# Reading a nanobody interface on FlgN

The target is FlgN, a flagellar protein from Spirochaetota. The site is a helical surface where charged side chains, including arginines and glutamates, lie beside hydrophobic ones.

Target sequence: MDPRTEFVMKLENNLRTGIEVLAELISSQKRMYQAVVARDWVAVQEESDLLRTFTENFQDYESRRKVLLSSYAASHPGLTANAVFYTVSCTFSGEDRDRLNALYRENRRLLVVSKSENDALNRYVVNAKHIVSGILETIVPARKNKIYTRKGAIAQTASECLVVNRSF

Starting nanobody (VHH): DVQLVESGGGLVQPGGSLRLSCAASGDTFNLLSMGWYRQAPGKQRELVATINSYGYTYYADSVKGRFTISRDNAKNTVYLQMNSLRPEDTAVYYCNAKRLLGGGDTPDYWGQGTLVTVSS

Here is the predicted structure of the unmutated complex.
């Protein structure tokens, strides 16, 4: 198989799996919120375990993506070793680039949704702090994750390529 | 172990509709993330739509607004309603299931595929 085609397939599979894991994580966050509101501490413990598992799975897929991107960049003279996603995706044809960028945009959107779910739970728990004070740091360790990029940089496929060249 | 059986493929004219079904057996359906993929001749298999165990959906840009994925947990079945079909939708459509718990190394389950042909 052509090495470029193999790379696109691996990156696409990574991004698709990331979407699916993030969707499960968000669903679990919503169930956790409902369990806390209902004071169903058995359900809270069960969702805590699921949240940890999906968070670890997503972190693993994110790490694998970074390795894929850095390996690709190392073999391409026009790219730096710390190339970001859009810098790499711009090296491909419109069909492959559009698919990769769409999958990446969905990953980024789901991360924002997950942060929103986490923030909602945090606000609720702070108001009831003596009930669940230690659980949030174990269940949703979102603070150590990435700062969200600006929406304008993420929203447009062709513009995303131009923006990546200028600011990240 | 999960077994998936697709049905509902066939020949349809452009602008027409088809509904694909995928019956799942052999495991707890309500714990699976389900999806539809397609492979046109000479092309790579591509994601069409997914639906997670709690109803979250994702669609490829090429099918948004035309295709709808849904699940019926009581019947252990996932559906793909395909409207406004185009010749470029011609492909073998595969049902897929994933159990994403356990560290991400669990295998996917695939159906045998059902052929959809969109032609005059």
């Amino acid at each position: 198989m052509d090495p470029r085609t193999e790379f696109v397939m691996k990156l696409e599979n990574n991004l698709r799996t990331g979407i699916e894991v993030l969707a499960e994580l968000i669903s679990s966050q919503k169930r956790m919120y409902q369990a806390v509101v209902a004071r169903d501490w058995v359900a809270v413990q069960e969702e805590s375990d699921l949240l940890r598992t999906f968070t670890e799975n997503f972190q693993d897929y994110e790490s694998r993506r970074k390795v894929l991107l850095s390996s690709y960049a190392a073999s391409h003279p026009g790219l730096t070793a710390n190339a970001v996603f859009y810098t790499v995706s711009c090296t491909f044809s419109g069909e492959d680039r559009d698919r990769l960028n769409a999958l990446y945009r969905e990953n980024r959107r789901l991360l924002v949704v997950s942060k929103s779910e986490n923030d909602a739970l945090n606000r609720y728990v702070v108001n009831a702090k003596h009930i669940v004070s230690g659980i949030l740091e174990t269940i949703v360790p979102a603070r150590k994750n990435k700062i969200y990029t600006r929406k304008g940089a993420i929203a447009q496929t062709a513009s995303e390529c131009l923006v990546v060249n200028r600011s990240f | 172990d999960v077994q998936l059986v697709e049905s509902g493929g066939g020949l349809v004219q452009p602008g027409g509709s088809l509904r694909l079904s995928c019956a799942a057996s052999g495991d707890t359906f309500n714990l699976l993330s389900m999806g539809w993929y397609r492979q046109a001749p000479g092309k790579q298999r591509e994601l069409v739509a997914t639906i997670n165990s709690y109803g979250y959906t994702y669609y490829a840009d090429s099918v948004k607004g035309r295709f709808t994925i849904s699940r019926d947990n009581a019947k252990n079945t996932v559906y793909l309603q395909m409207n406004s079909l185009r010749p470029e939708d011609t492909a073998v459509y595969y049902c897929n299931a994933k159990r994403l718990l356990g560290g991400g190394d669990t295998p996917d389950y695939w159906g045998q595929g059902t052929l959809v042909t969109v032609s005059s």

Nothing here was tested at the bench: structures and binding effects alike are computed. Residues are numbered sequentially along each chain, not by an antibody scheme. Every substitution is in the nanobody, and each variant is built on and compared with the baseline, the best design so far.

## 1. What does Leu100Tyr do in CDR3?

It is predicted to bind far worse. The original leucine lies against target Glu20 and Val21, and its backbone hydrogen-bonds to target Asn57. With tyrosine, no reliable complex emerges, perhaps because the ring is too bulky here.

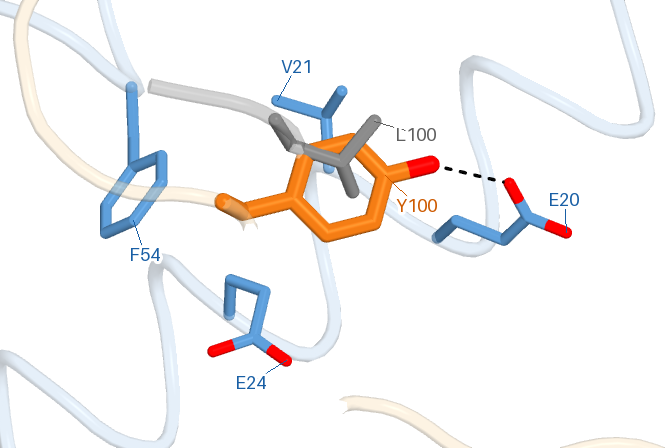
Leu100Tyr near target Glu20, Val21, Glu24 and Phe54, with the old side chain gray, the new one orange and target residues blue. Throughout, dashed lines are the polar contacts of just the one model drawn; the discussion ignores those that don't recur across predictions.

## 2. How does Gly104Ala fare in CDR3?

The modelled interface improves. Glycine offers a backbone hydrogen bond to target Tyr61, whereas alanine nestles against target Tyr61 and Arg64. Its methyl group plausibly fills a small gap, although binder Asn52 loses its contacts with target Ala23 and Ser27. Ala104 joins the baseline.

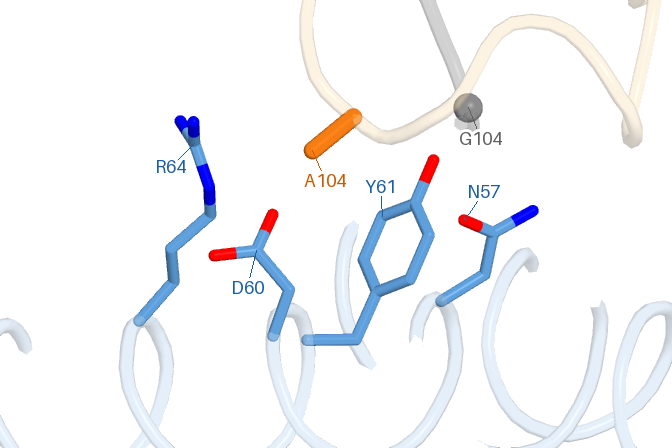
Gly104Ala with target Asn57, Asp60, Tyr61 and Arg64.

## 3. What follows from Lys98Arg in CDR3?

This variant outperforms the baseline in silico. Lysine rests against target Thr17. Arginine hydrogen-bonds to target Asn13 and Thr17, forms a salt bridge with Glu20 and lies along Arg16, while binder Asn96 gains a hydrogen bond to that same Arg16. The broad guanidinium group can serve several partners, which probably outweighs the nearby like charge. Arg98 is carried forward.

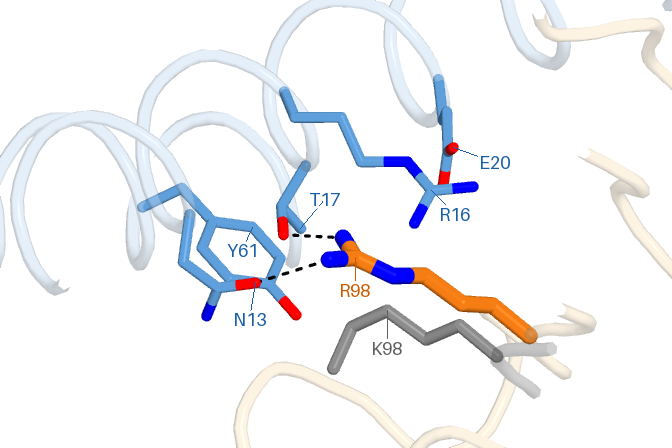
Lys98Arg with target Asn13, Arg16, Thr17, Glu20 and Tyr61.

## 4. What happens with Gly35Arg + Asp108Ala?

The predicted effect is strongly negative. Gly35 in CDR1 only grazes target Arg16, as Asp108 in CDR3 does target Asn13 and Arg16. The variant finds no dependable placement. Extra bulk and positive charge near Arg16 could be responsible, but the two substitutions cannot be separated.

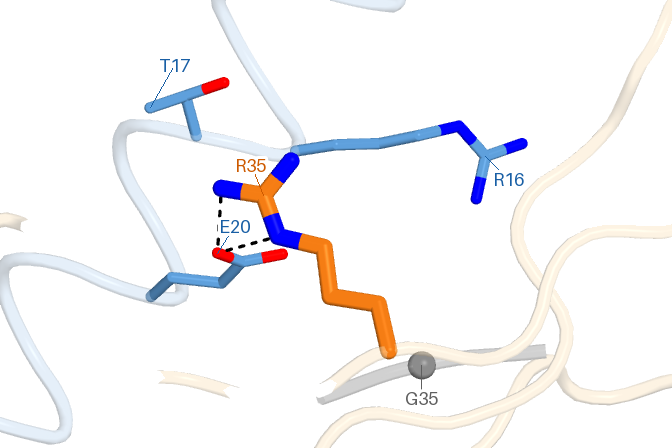
Gly35Arg with target Arg16, Thr17 and Glu20.

## 5. What is the effect of Arg99Leu in CDR3?

It is expected to hurt. Neither arginine nor leucine at this binder position keeps in contact with the target, so the contacts leave the result unexplained.

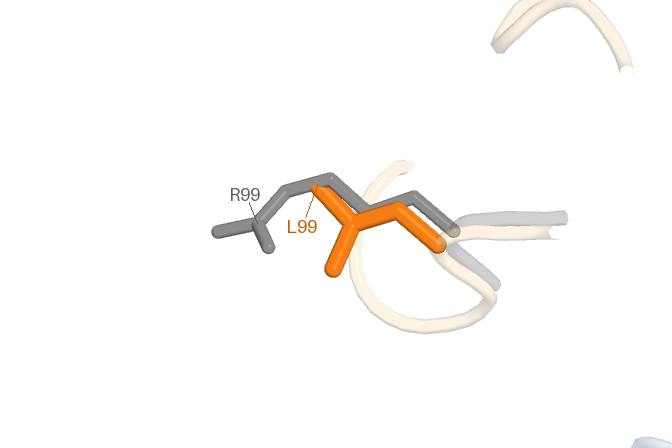
Arg99Leu, with no target residue near enough to draw.

## 6. How does Arg98Glu compare?

The modelled interface deteriorates sharply, leaving no trustworthy pose. Glutamate cannot reproduce arginine's bonds to target Asn13, Thr17 and Glu20, and it probably repels Glu20.

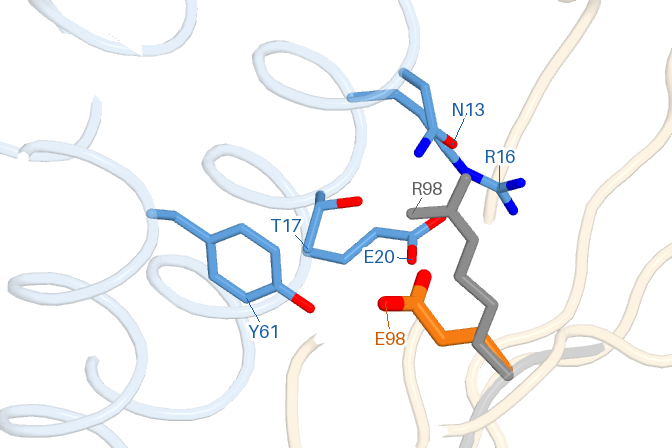
Arg98Glu laid onto the baseline pose, with target Asn13, Arg16, Thr17, Glu20 and Tyr61.

## 7. What do Tyr56Phe + Tyr58Asp do in CDR2?

Together they are predicted to bind much worse. Binder Tyr56 covers target Ile19, Ala23 and Leu110 and hydrogen-bonds to Glu106, while binder Tyr58 covers target Ile19, Leu103 and Glu106. The variant has no convincing bound position. Phenylalanine lacks the hydroxyl, and aspartate brings negative charge to a partly greasy patch beside Glu106. Either could contribute.

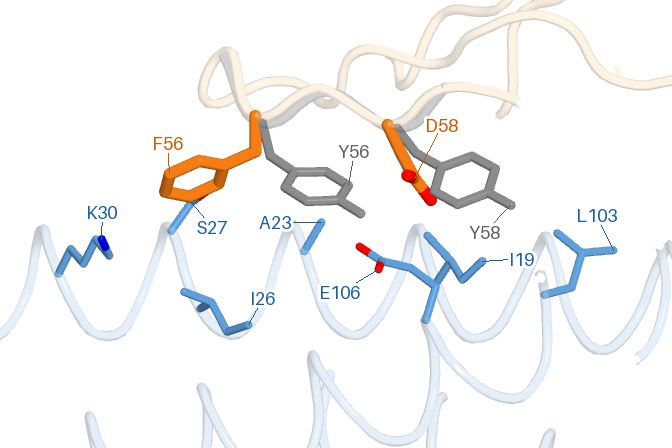
Tyr56Phe + Tyr58Asp laid onto the baseline pose, with target residues including Ile19, Ala23, Leu103 and Glu106.

## 8. What about Arg98Asp?

It underperforms by a wide margin in silico. Arginine's polar network is forfeited, and again no reliable complex forms. Both acids give this result, suggesting that target Glu20 matters more to this position than the positive Arg16 does.

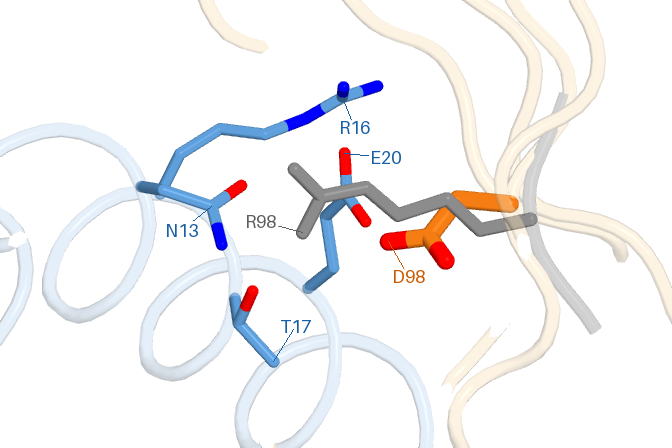
Arg98Asp laid onto the baseline pose, with target Asn13, Arg16, Thr17 and Glu20.

## 9. How does Gly103Glu fare in CDR3?

The predicted effect is negative. Glycine brushes target Asn57 and Tyr61, but glutamate makes no lasting contact, and binder Tyr56 slips off target Ile19. The loop may need glycine's flexibility here.

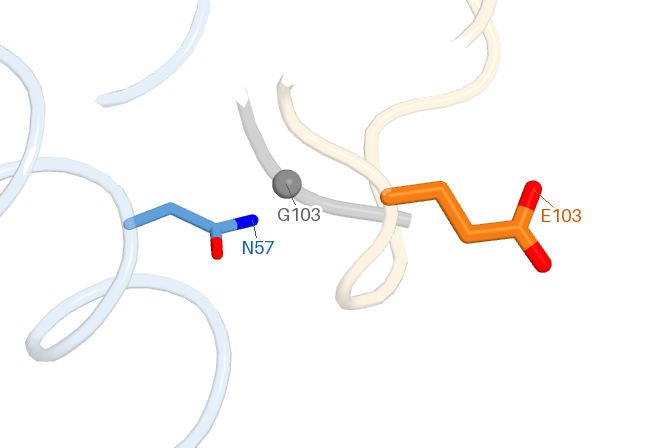
Gly103Glu with target Asn57.

## 10. What follows from Leu101Pro + Asp105Ala in CDR3?

The pair is expected to hurt binding. Leucine sits against target Leu50, Thr53 and Phe54, whereas proline only skims Phe54 and Asn57. Alanine loses aspartate's faint contact with target Arg64. Binder Leu100 also loses its backbone bond to target Asn57, and binder Ala104 leaves target Tyr61. The loop seems to loosen, though neither substitution is isolated.

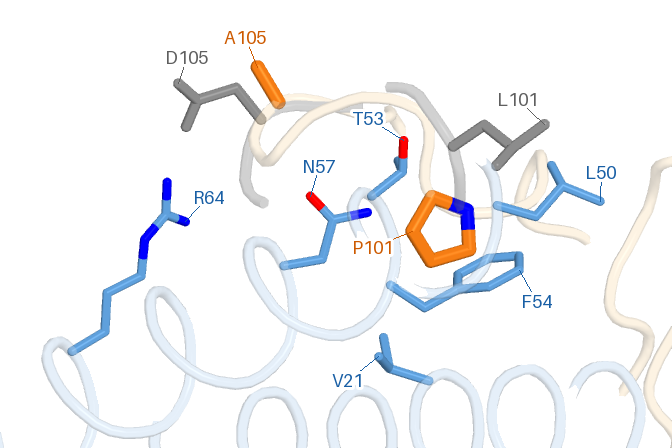
Leu101Pro + Asp105Ala with target Val21, Leu50, Thr53, Phe54, Asn57 and Arg64.

## 11. What does Tyr58Ile do?

It is predicted to bind worse. Isoleucine keeps target Ile19 and touches Arg16, but misses Leu103 and Glu106. Framework Tyr37 also loses its hold on target Arg16. Hydrophobicity apparently cannot replace the tyrosine's reach.

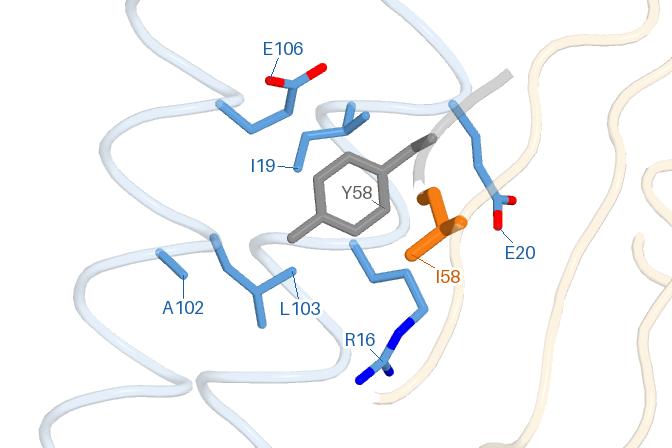
Tyr58Ile with target Arg16, Ile19, Glu20, Ala102, Leu103 and Glu106.

## 12. How does Ser53Thr compare in CDR2?

The modelled interface deteriorates. Threonine retains both side-chain and backbone hydrogen bonds to target Glu24 and adds packing there. Elsewhere, some contacts appear, but binder Tyr56 leaves target Ile19 and binder Asn96 loses its bond to target Arg16. The added methyl may shift the fit.

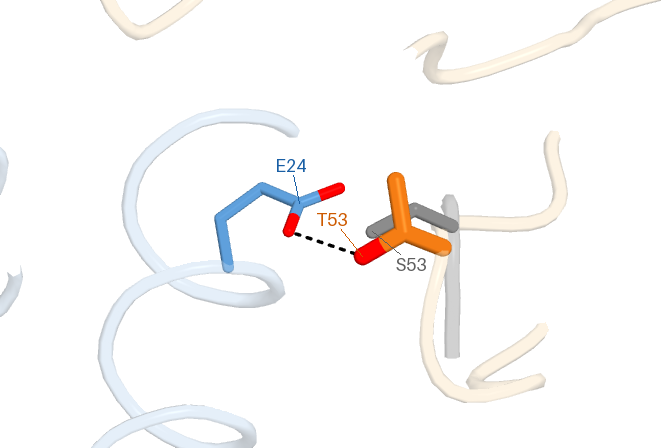
Ser53Thr with target Glu24.

## 13. What happens with Tyr54Ser + Asp108Arg?

Predicted binding is essentially unchanged. In CDR2, serine keeps tyrosine's hydrogen bond to target Arg31 but not its packing on Ser27 and Arg31. In CDR3, Arg108 replaces a marginal contact with a salt bridge to target Glu20, while approaching the like-charged Arg16. Binder Tyr37 and Asn96 lose their bonds to that arginine. Gains and losses may cancel, and the baseline stays.

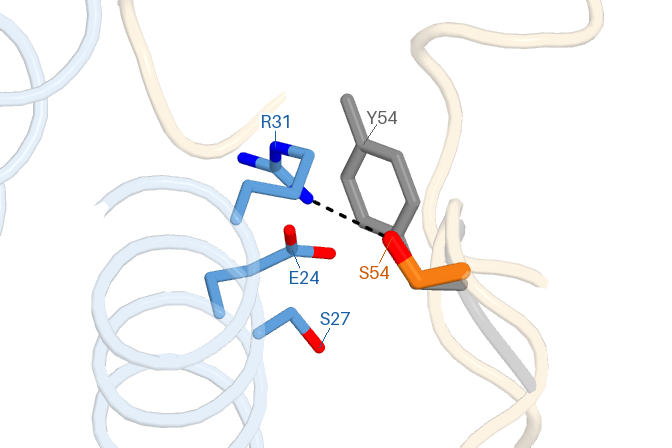
Tyr54Ser with target Glu24, Ser27 and Arg31.

## 14. What is the effect of Asn96Ser in CDR3?

It is expected to hurt greatly. Asparagine hydrogen-bonds to target Arg16, and with serine no credible pose remains. Serine may be too short, although other variants lose this bond at less cost, so the bond is probably only part of the explanation.

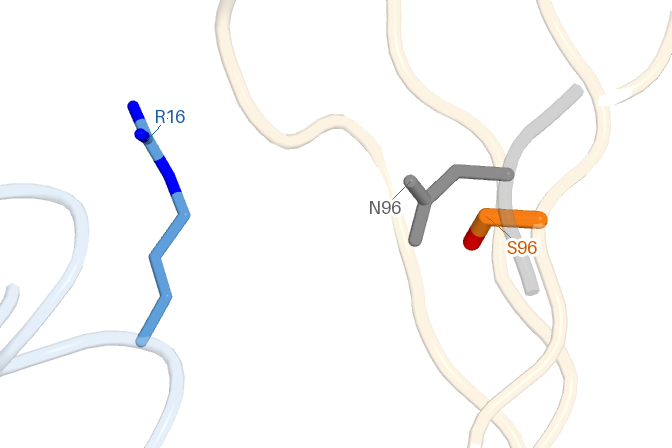
Asn96Ser with target Arg16.

## 15. What do Tyr54Gly + Pro107Glu do?

This pair is predicted to bind far better. Glycine gives up tyrosine's contacts with target Ser27 and Arg31, and CDR3 position 107 has no steady partner before or after. The gains lie elsewhere: the backbones of binder Gly103 and Ala104 bond to target Asn57 and Asp60 respectively, and framework Glu46 meets target Arg99. CDR2 loosens its hold on target Glu24. The nanobody may be settling differently, but neither substitution can be credited alone. Both enter the baseline.

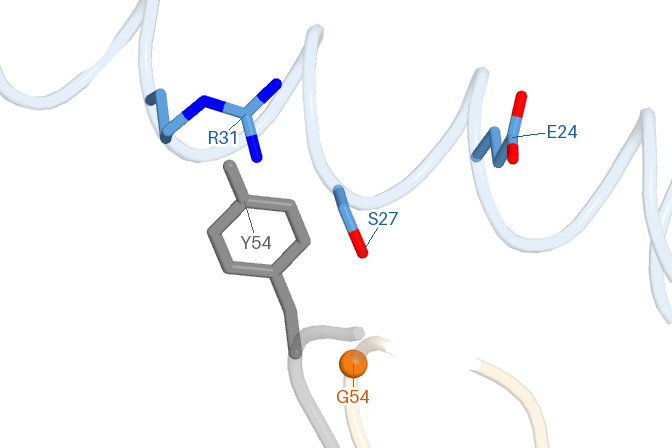
Tyr54Gly with target Glu24, Ser27 and Arg31.

## 16. How does Tyr58His fare?

It underperforms heavily in silico. Histidine keeps target Ile19 and Glu106 but misses Leu103. Binder Tyr56 leaves target Ile19, and framework Gln44 and Glu46 lose target Thr5 and Arg99. Like isoleucine, the smaller ring seems unable to span this patch.

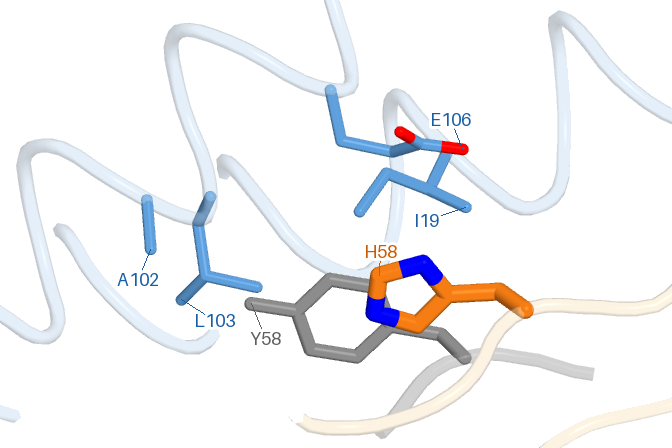
Tyr58His with target Ile19, Ala102, Leu103 and Glu106.

## The best design overall

Variant 15 carries Tyr54Gly + Lys98Arg + Gly104Ala + Pro107Glu. It is predicted to bind far better than the starting nanobody, with a confidently modelled interface.

Final sequence: DVQLVESGGGLVQPGGSLRLSCAASGDTFNLLSMGWYRQAPGKQRELVATINSGGYTYYADSVKGRFTISRDNAKNTVYLQMNSLRPEDTAVYYCNARRLLGGADTEDYWGQGTLVTVSS

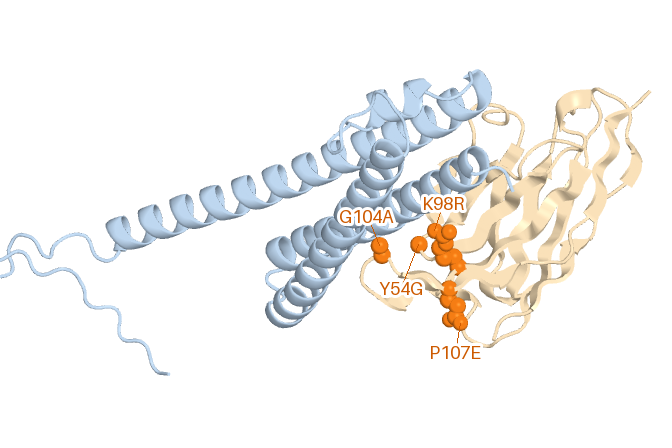
The final complex, with the target pale blue, the nanobody pale orange and side chains that differ from the start as orange spheres.

## What FlgN wants from a binder

The predictions favor a polar network around target Asn13, Arg16, Thr17 and Glu20. Arginine at binder position 98 is its center, with Asn96, Ser33 and Tyr37 also bonding to Arg16. They also favor tyrosines at binder positions 56 and 58, with the best evidence at 58, to cover target Ile19, Ala23, Leu103, Glu106 and Leu110.

In CDR3, the preferred residues are leucine at 100, glycine at 103 and alanine at 104, the last two lying along the target helix that bears Asn57, Asp60, Tyr61 and Arg64. Salt bridges from binder Lys43, Asp61 and Asp105 to target Glu95, Arg105 and Arg64, respectively, complete the modelled interface. A ring at binder position 54 appears dispensable, at least alongside the substitutions tried with it.

The predictions argue against acids at binder positions 98 and 103, tyrosine at 100, smaller side chains at 58 and 96, and even the modest changes of threonine at 53 or the non-contacting leucine at 99.